Nanobody mutations at a helical site on a DUF6171 family protein

A histidine, set in a loop beside helices rich in alanine, valine and glutamate, was the most distinctive residue of the site. The target was a DUF6171 family protein from Bacillaceae, possibly one domain of it, and the binder was a nanobody. All structures and effects on binding described here came from a prediction model, not from experiments.

Target sequence: MTCRTCQQKKSFTVEEAAALVADQLALEPVLAEEETVSARLAICSACPSLTADHTCAHCGCFVVFRASLPDKRCPYPDGDRWQRL

Starting nanobody: EVQLVESGGGLVQPGGSLRLSCAASGGTSSDDDMGWFRQAPGKEREFVAAIIRRTGGPAYADSVKGRFTISADNSKNTAYLQMNSLKPEDTAVYYCAKENLGLFSDWGQGTLVTVSS

Backbone model:
Amino acid sequence: MTCRTCQQKKSFTVEEAAALVADQLALEPVLAEEETVSARLAICSACPSLTADHTCAHCGCFVVFRASLPDKRCPYPDGDRWQRL
Amino acid sequence: EVQLVESGGGLVQPGGSLRLSCAASGGTSSDDDMGWFRQAPGKEREFVAAIIRRTGGPAYADSVKGRFTISADNSKNTAYLQMNSLKPEDTAVYYCAKENLGLFSDWGQGTLVTVSS
């Protein structure tokens, strides 16, 4: 399908991603501690797999969302980068 | 237009201590976390420590827990990293960084720390 109008598709700004993540997190019964979330996001901030949409290339999730979930692990193929914390 | 200036790096013997400072200017920074990262030669940049400005609480990488302490002086927009019991594997360029909406995106120029006999 040739999509002339789709050519104006934009990536998410950091503000747009944060707003979407806040809505999604409001539905979660348990969130990771802020120290844990900050440490995980520090690792993601330096990761080559972080996309321009603020998602991880390996799982497609906004990193702020996934890092906030206590049961989740980093999906990096060569090993969970968060376990080096 | 945020500027981050690191200082305090240098050469130190194993078991020694150094204190790094990071002064922030030009920012909209009161709610954003500040942190320290490091990059050893031939390695990826890695997280070291961060301070969560909303709670004042620190986070540390496992490799530095118990040896490094992050702190802040909010009146000076300055973060500090006290590094004790330094080991040769701590040798790296240390970068100060500032968080924007959950992600660290503003970076300083780095200060070199060399731990060697």

Numbering was sequential along each chain. Each mutant was made from, and compared with, the baseline, the best design up to that point. Mutated residues belonged to the binder, and their contact partners to the target.

The first mutant, R54->Q, replaced a CDR2 arginine that formed a salt bridge with target E34. The model predicted essentially no change in binding, and the baseline stayed. The glutamine only grazed E34, suggesting that the bridge contributed little in this design.

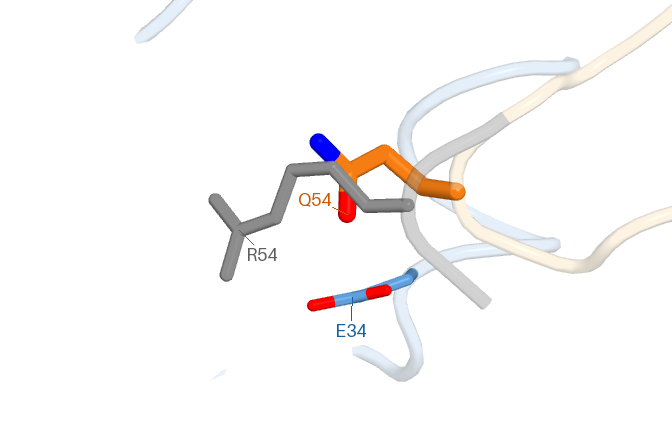
R54->Q near target E34, with the old side chain gray, the new one orange and target residues blue. Throughout, dashed lines are the polar contacts of just the one model drawn; some don't hold up in repeat predictions, and the text doesn't count them.

A59->R/G102->E changed a CDR2 alanine with no steady contact and a CDR3 glycine that brushed target L41. The pair was predicted to weaken binding, and the model could not place the mutant reliably. Either long, charged side chain might have been hard to accommodate.

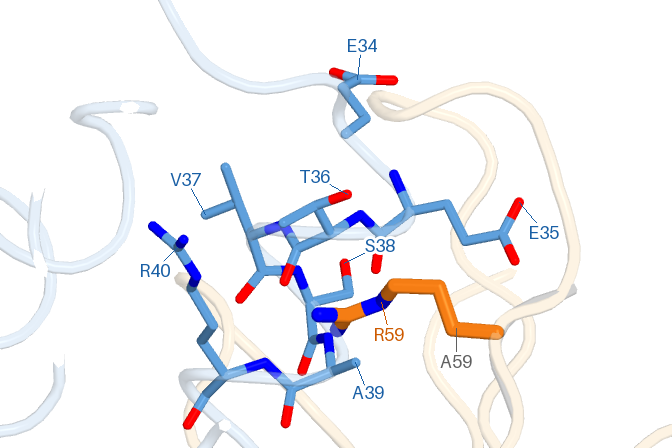
A59->R, laid onto the earlier design's pose, beside target E34 through R40.

In A59->P/L103->Q, the same alanine changed along with a CDR3 leucine that rested on target L41, H54 and V63. The modelled interface deteriorated, leaving no trustworthy pose. A polar amide may have suited that largely nonpolar patch poorly, although proline could also have distorted CDR2.

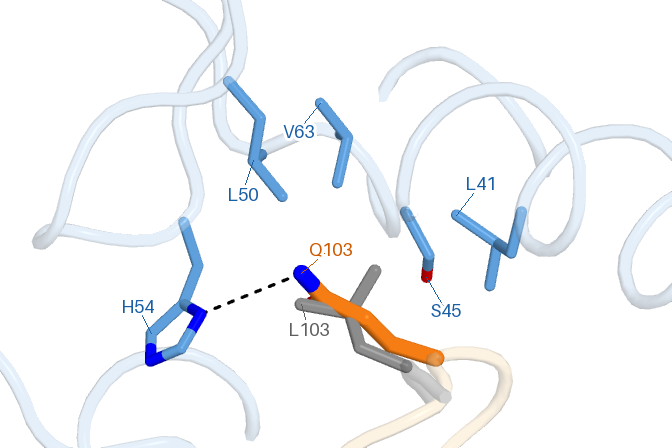
L103->Q with target L41, S45, L50, H54 and V63.

F104->S removed a CDR3 ring that lay against target A42 and S45, at a position whose backbone hydrogen-bonded to S45. This mutant was expected to be a weaker binder, and its placement was uncertain. Serine could still offer the backbone bond, so the loss of ring packing was the likelier cause.

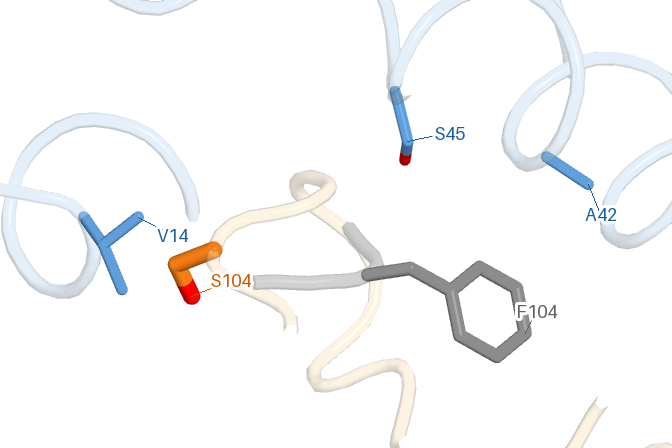
F104->S, laid onto the earlier design's pose, with target V14, A42 and S45.

A59->W/L103->Y put aromatic rings in place of the noncontacting alanine and the leucine on target L41, H54 and V63. By the model, it was less likely to bind. No dependable pose emerged, and either ring might have been too bulky.

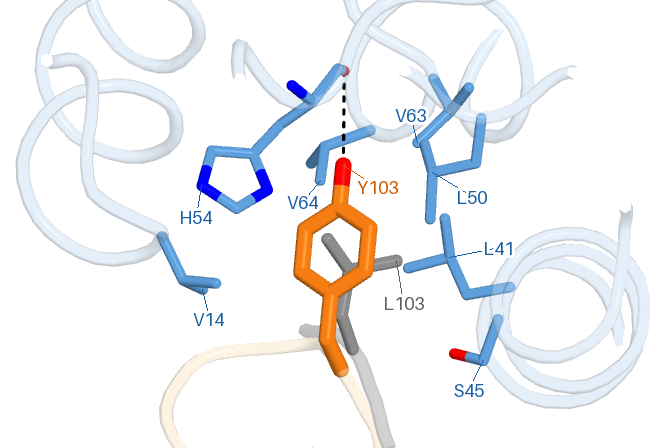
L103->Y with target residues including L41, L50, H54 and V63.

L103->K altered that leucine alone, again at target L41, H54 and V63. The mutation was expected to reduce affinity, and the binder had no well-defined position. Burying a charge among nonpolar side chains was probably costly.

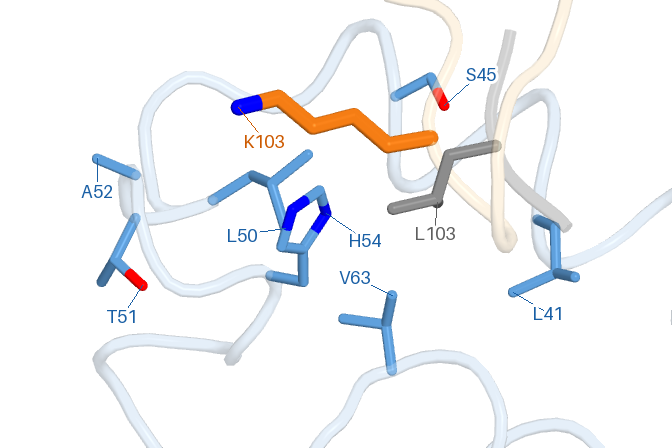
L103->K with target residues including L41, L50, H54 and V63.

I52->R/F104->Y replaced a CDR2 isoleucine touching target S38 and the phenylalanine on A42 and S45. The modelled interface improved, and this mutant became the baseline. Tyrosine preserved the ring packing and the backbone bond to S45, while arginine hardly reached S38 and binder R54 lost its bridge to E34. These contacts did not explain the gain.

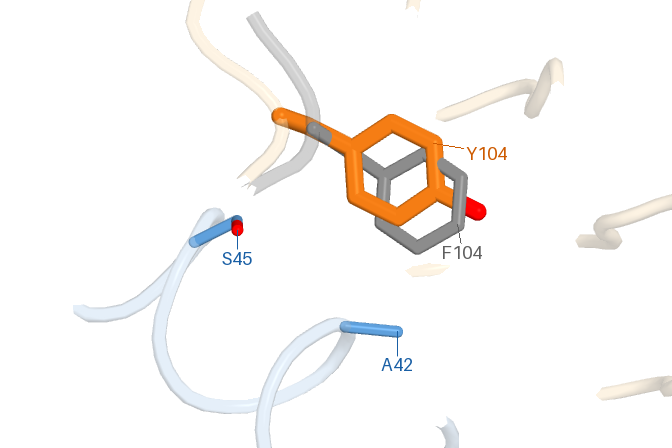
F104->Y against target A42 and S45.

L103->F/Y104->I changed the leucine, now on target L41, H54, V63 and V64, and the tyrosine on A42 and S45. The result was expected to be a much weaker binder, and the model settled on no pose. Both replacements were hydrophobic, so shape probably mattered at one or both positions.

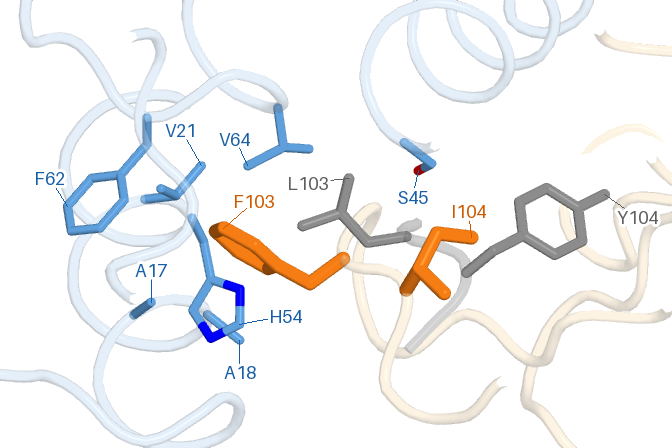
L103->F/Y104->I with target residues including A18, S45, H54 and V64.

G102->T added a side chain where glycine had barely met target L41. Binding was predicted to weaken, and the complex could not be modelled with confidence. Threonine may have lacked room in this particular baseline.

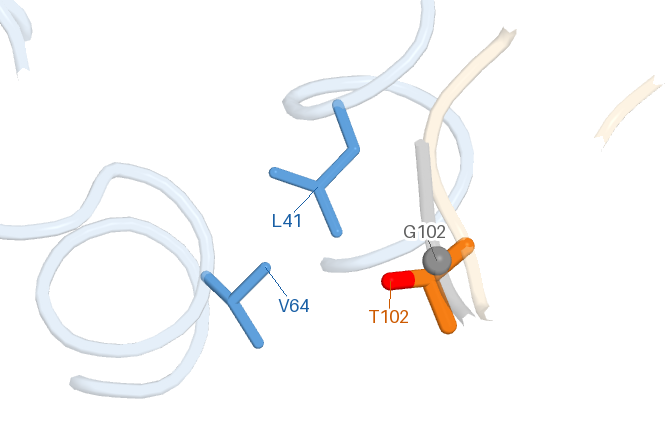
G102->T near target L41 and V64.

R52->V shortened the arginine that skimmed target S38. It was expected to enhance affinity greatly, and it was carried forward. Valine lay against E34 and E35, binder D33 gained a hydrogen bond to S38, and framework F47 reached A39 and I43. Binder L103 left L41 and V63, and E44 left P48. The compact side chain probably let the nanobody reseat on the helix, which apparently mattered more than a positive charge near the glutamates.

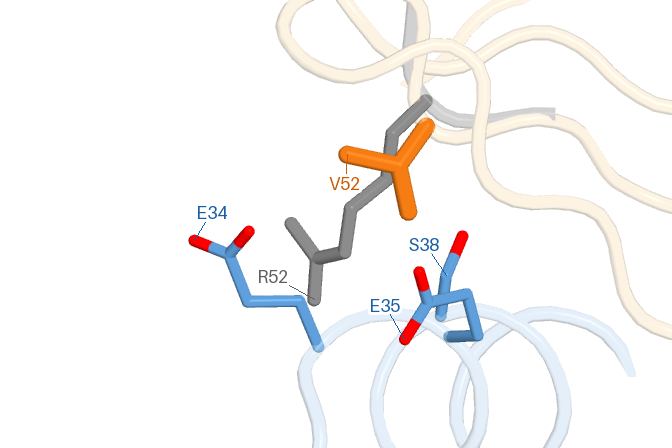
R52->V, with the old binder laid onto the new pose, near target E34, E35 and S38.

L101->Q/Y104->F changed a CDR3 leucine on target V14, E15 and A18, and the tyrosine, which now hydrogen-bonded to S38 and covered L41 and A42. The modelled interface deteriorated sharply. Glutamine kept the leucine's partners, but phenylalanine lost the S38 bond and shifted from L41 to S45. Binder L103 returned to L41 and V63, and A59 left E35. The missing hydroxyl or the added polarity at 101 could have been responsible.

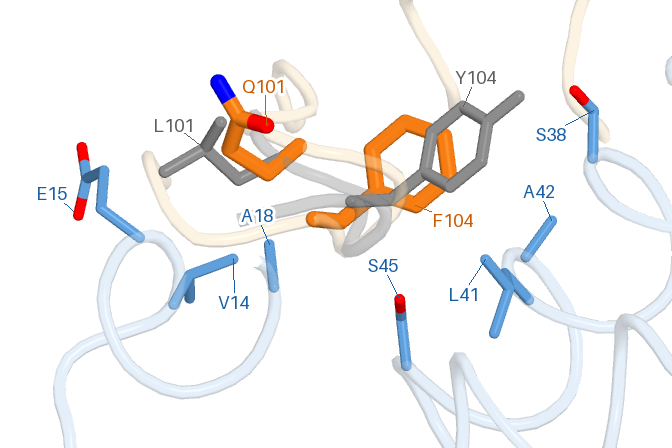
L101->Q/Y104->F with target V14, E15, A18, S38, L41, A42 and S45.

R54->H/Y104->Q replaced the arginine, once more paired with target E34, and the tyrosine spanning S38, L41, A42 and S45. The model rated this mutant far less likely to bind and found no reliable arrangement. Histidine was probably too short for the bridge, and glutamine lacked a ring to cover the helix.

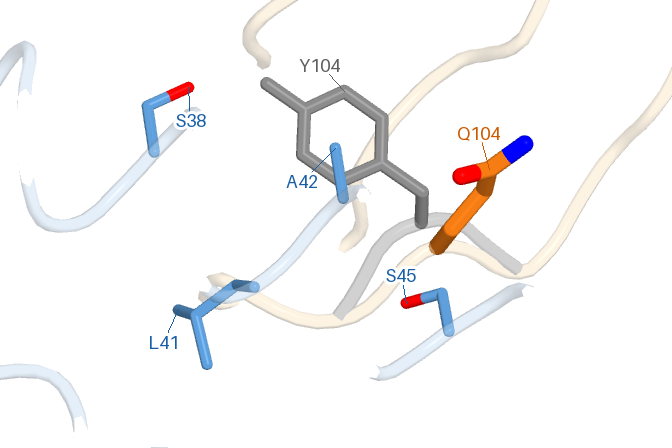
Y104->Q with target S38, L41, A42 and S45.

D33->A/Y104->W altered both side chains that hydrogen-bonded to target S38, the CDR1 aspartate and the tyrosine. A large drop in affinity was expected, and the pose was unresolved. Alanine could not make the bond, and tryptophan may have been too wide to substitute for tyrosine.

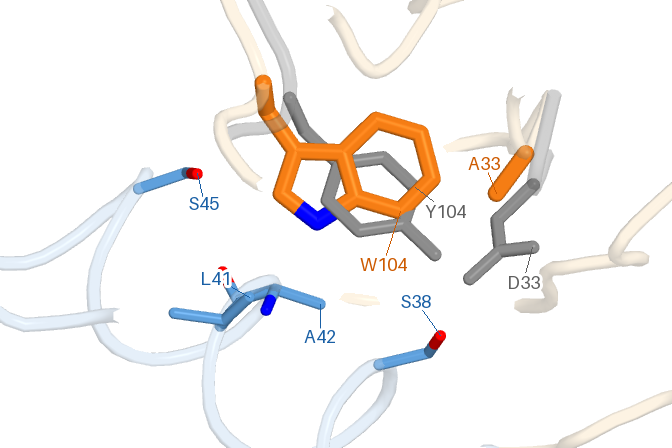
D33->A/Y104->W with target S38, L41, A42 and S45.

G102->T/L103->I changed the glycine, which lightly touched target L41 and V64, and the leucine on H54. Together they were predicted to strengthen binding, and both entered the baseline. Threonine nestled against A17, A18 and V64 and hydrogen-bonded to H54, while isoleucine contacted L50 and H54. Binder E99 and N100 also gained contacts with L41 and V14, respectively. Since G102->T had fared worse earlier, its fit probably depended on the pose adopted with V52, the neighboring isoleucine, or both.

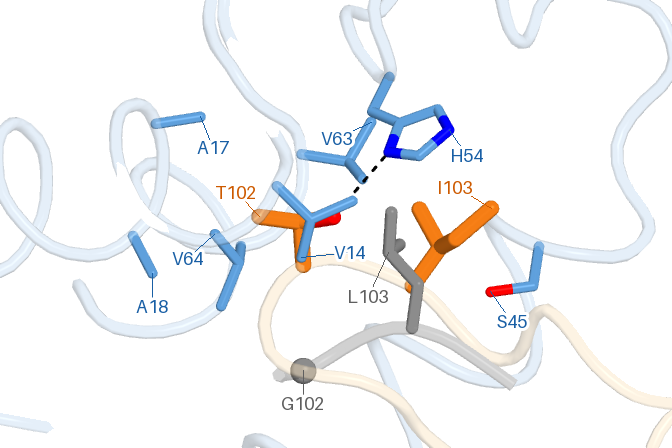
G102->T/L103->I with target residues including A17, A18, H54 and V64.

P58->T/T102->Y replaced a CDR2 proline at the edge of target E35 and the threonine on A17, A18, V64 and H54. This mutant was expected to be a weaker binder. Position 58 remained peripheral, while tyrosine kept A18 and V64 but lost A17 and the H54 bond. Binder E99, N100 and L101 also shed contacts, suggesting that the ring displaced the loop.

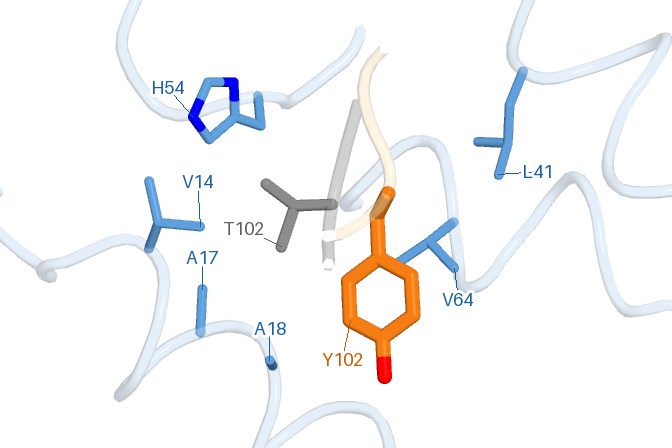
T102->Y with target V14, A17, A18, L41, H54 and V64.

V52->I/T102->D changed the valine on target E34 and E35 and the same threonine. Binding was predicted to weaken severely. Isoleucine added a contact with S38, but aspartate retained only V64, and binder A59, E99 and N100 lost their contacts. New packing by I103 and Y104 did not compensate. A carboxylate plausibly suited the nonpolar pocket poorly, though the larger residue at 52 might have contributed.

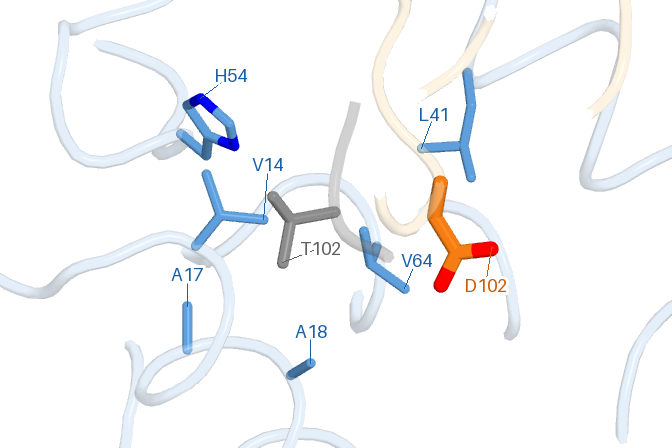
T102->D with target V14, A17, A18, L41, H54 and V64.

R54->K/T55->V replaced the arginine bridged to target E34 and a CDR2 threonine bordering E34 and E35. By the model, binding became much less likely. Lysine made no steady contact despite its charge, valine stayed marginal, and binder Y104 gained packing on S45. The bridge may have mattered more here than in the starting design, but its role was not isolated.

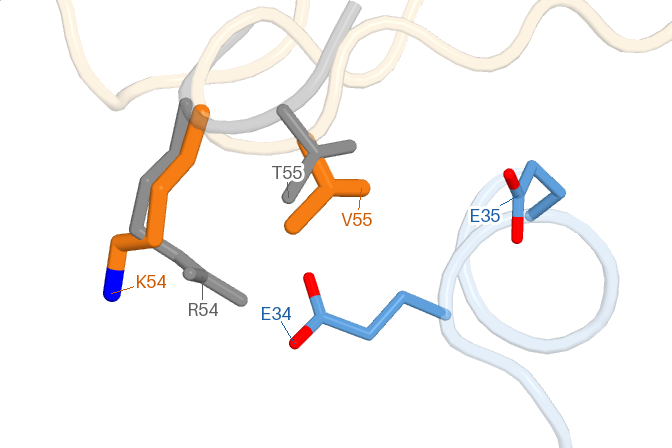
R54->K/T55->V near target E34 and E35.

D32->G removed a CDR1 side chain with no steady target contact. Expected affinity was about the same, and the baseline was kept. Glycine made no lasting contact either, consistent with a position outside the interface.

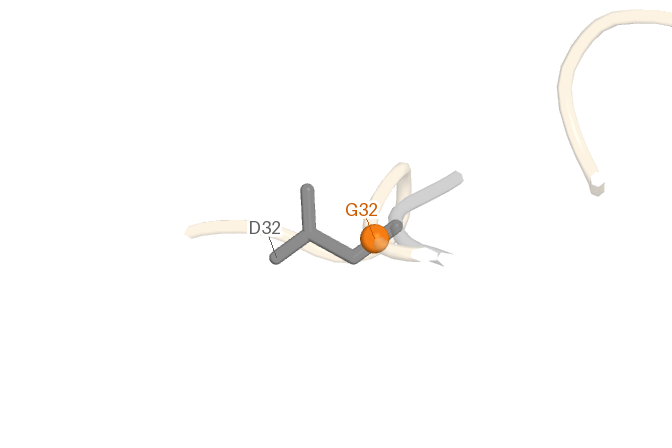
D32->G, with no target residue close enough to be drawn.

D33->E/G57->R lengthened the aspartate bonded to target S38 and replaced a CDR2 glycine that grazed E35. The modelled interface deteriorated greatly, and no credible pose remained. Glutamate may have overshot S38, or arginine may have crowded the CDR2 turn.

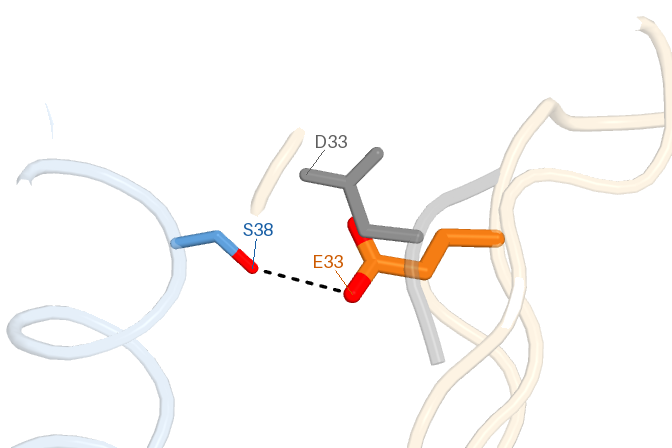
D33->E near target S38.

The best design overall carried I52->V/G102->T/L103->I/F104->Y relative to the start. It had a confidently modelled interface and was expected to be a much stronger binder.

Final nanobody: EVQLVESGGGLVQPGGSLRLSCAASGGTSSDDDMGWFRQAPGKEREFVAAIVRRTGGPAYADSVKGRFTISADNSKNTAYLQMNSLKPEDTAVYYCAKENLTIYSDWGQGTLVTVSS

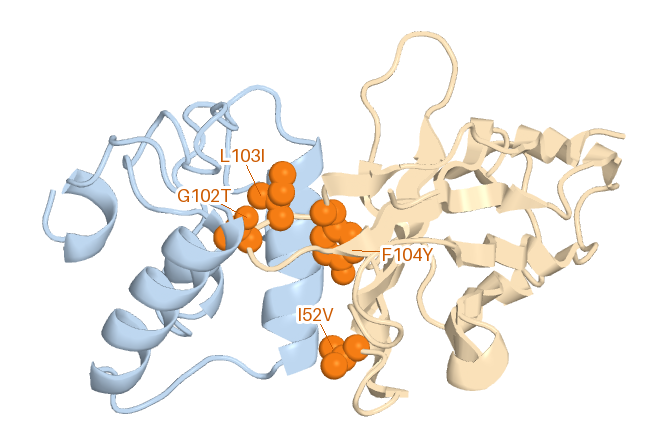
The final complex, with the target pale blue, the binder pale orange and side chains differing from the start as orange spheres.

The predictions favored a closely fitted CDR3. Leucine at 101 covered target V14, E15 and A18, and a small threonine at 102, in the final context, filled the A17, A18 and V64 pocket while bonding to H54. Position 103 suited an aliphatic side chain against L50 and H54. Position 104 suited tyrosine, with its ring on L41 and A42, a side-chain bond to S38 and a backbone bond to S45.

Outside CDR3, the model favored a compact valine at 52, with the clearest individual gain, and retention of D33 for target S38 and R54 for E34. The framework also contributed, although it was never varied: binder F37 and F47 covered the helix around A42, E44 paired with R81, and D62 and K65 bonded to the backbone of R84 and L85. The predictions argued against lysine at 103 and serine at 104. Less certainly, because the mutations came in pairs, they disfavored acidic or aromatic residues at 102, polar or aromatic residues at 103, and replacements for Y104 or D33.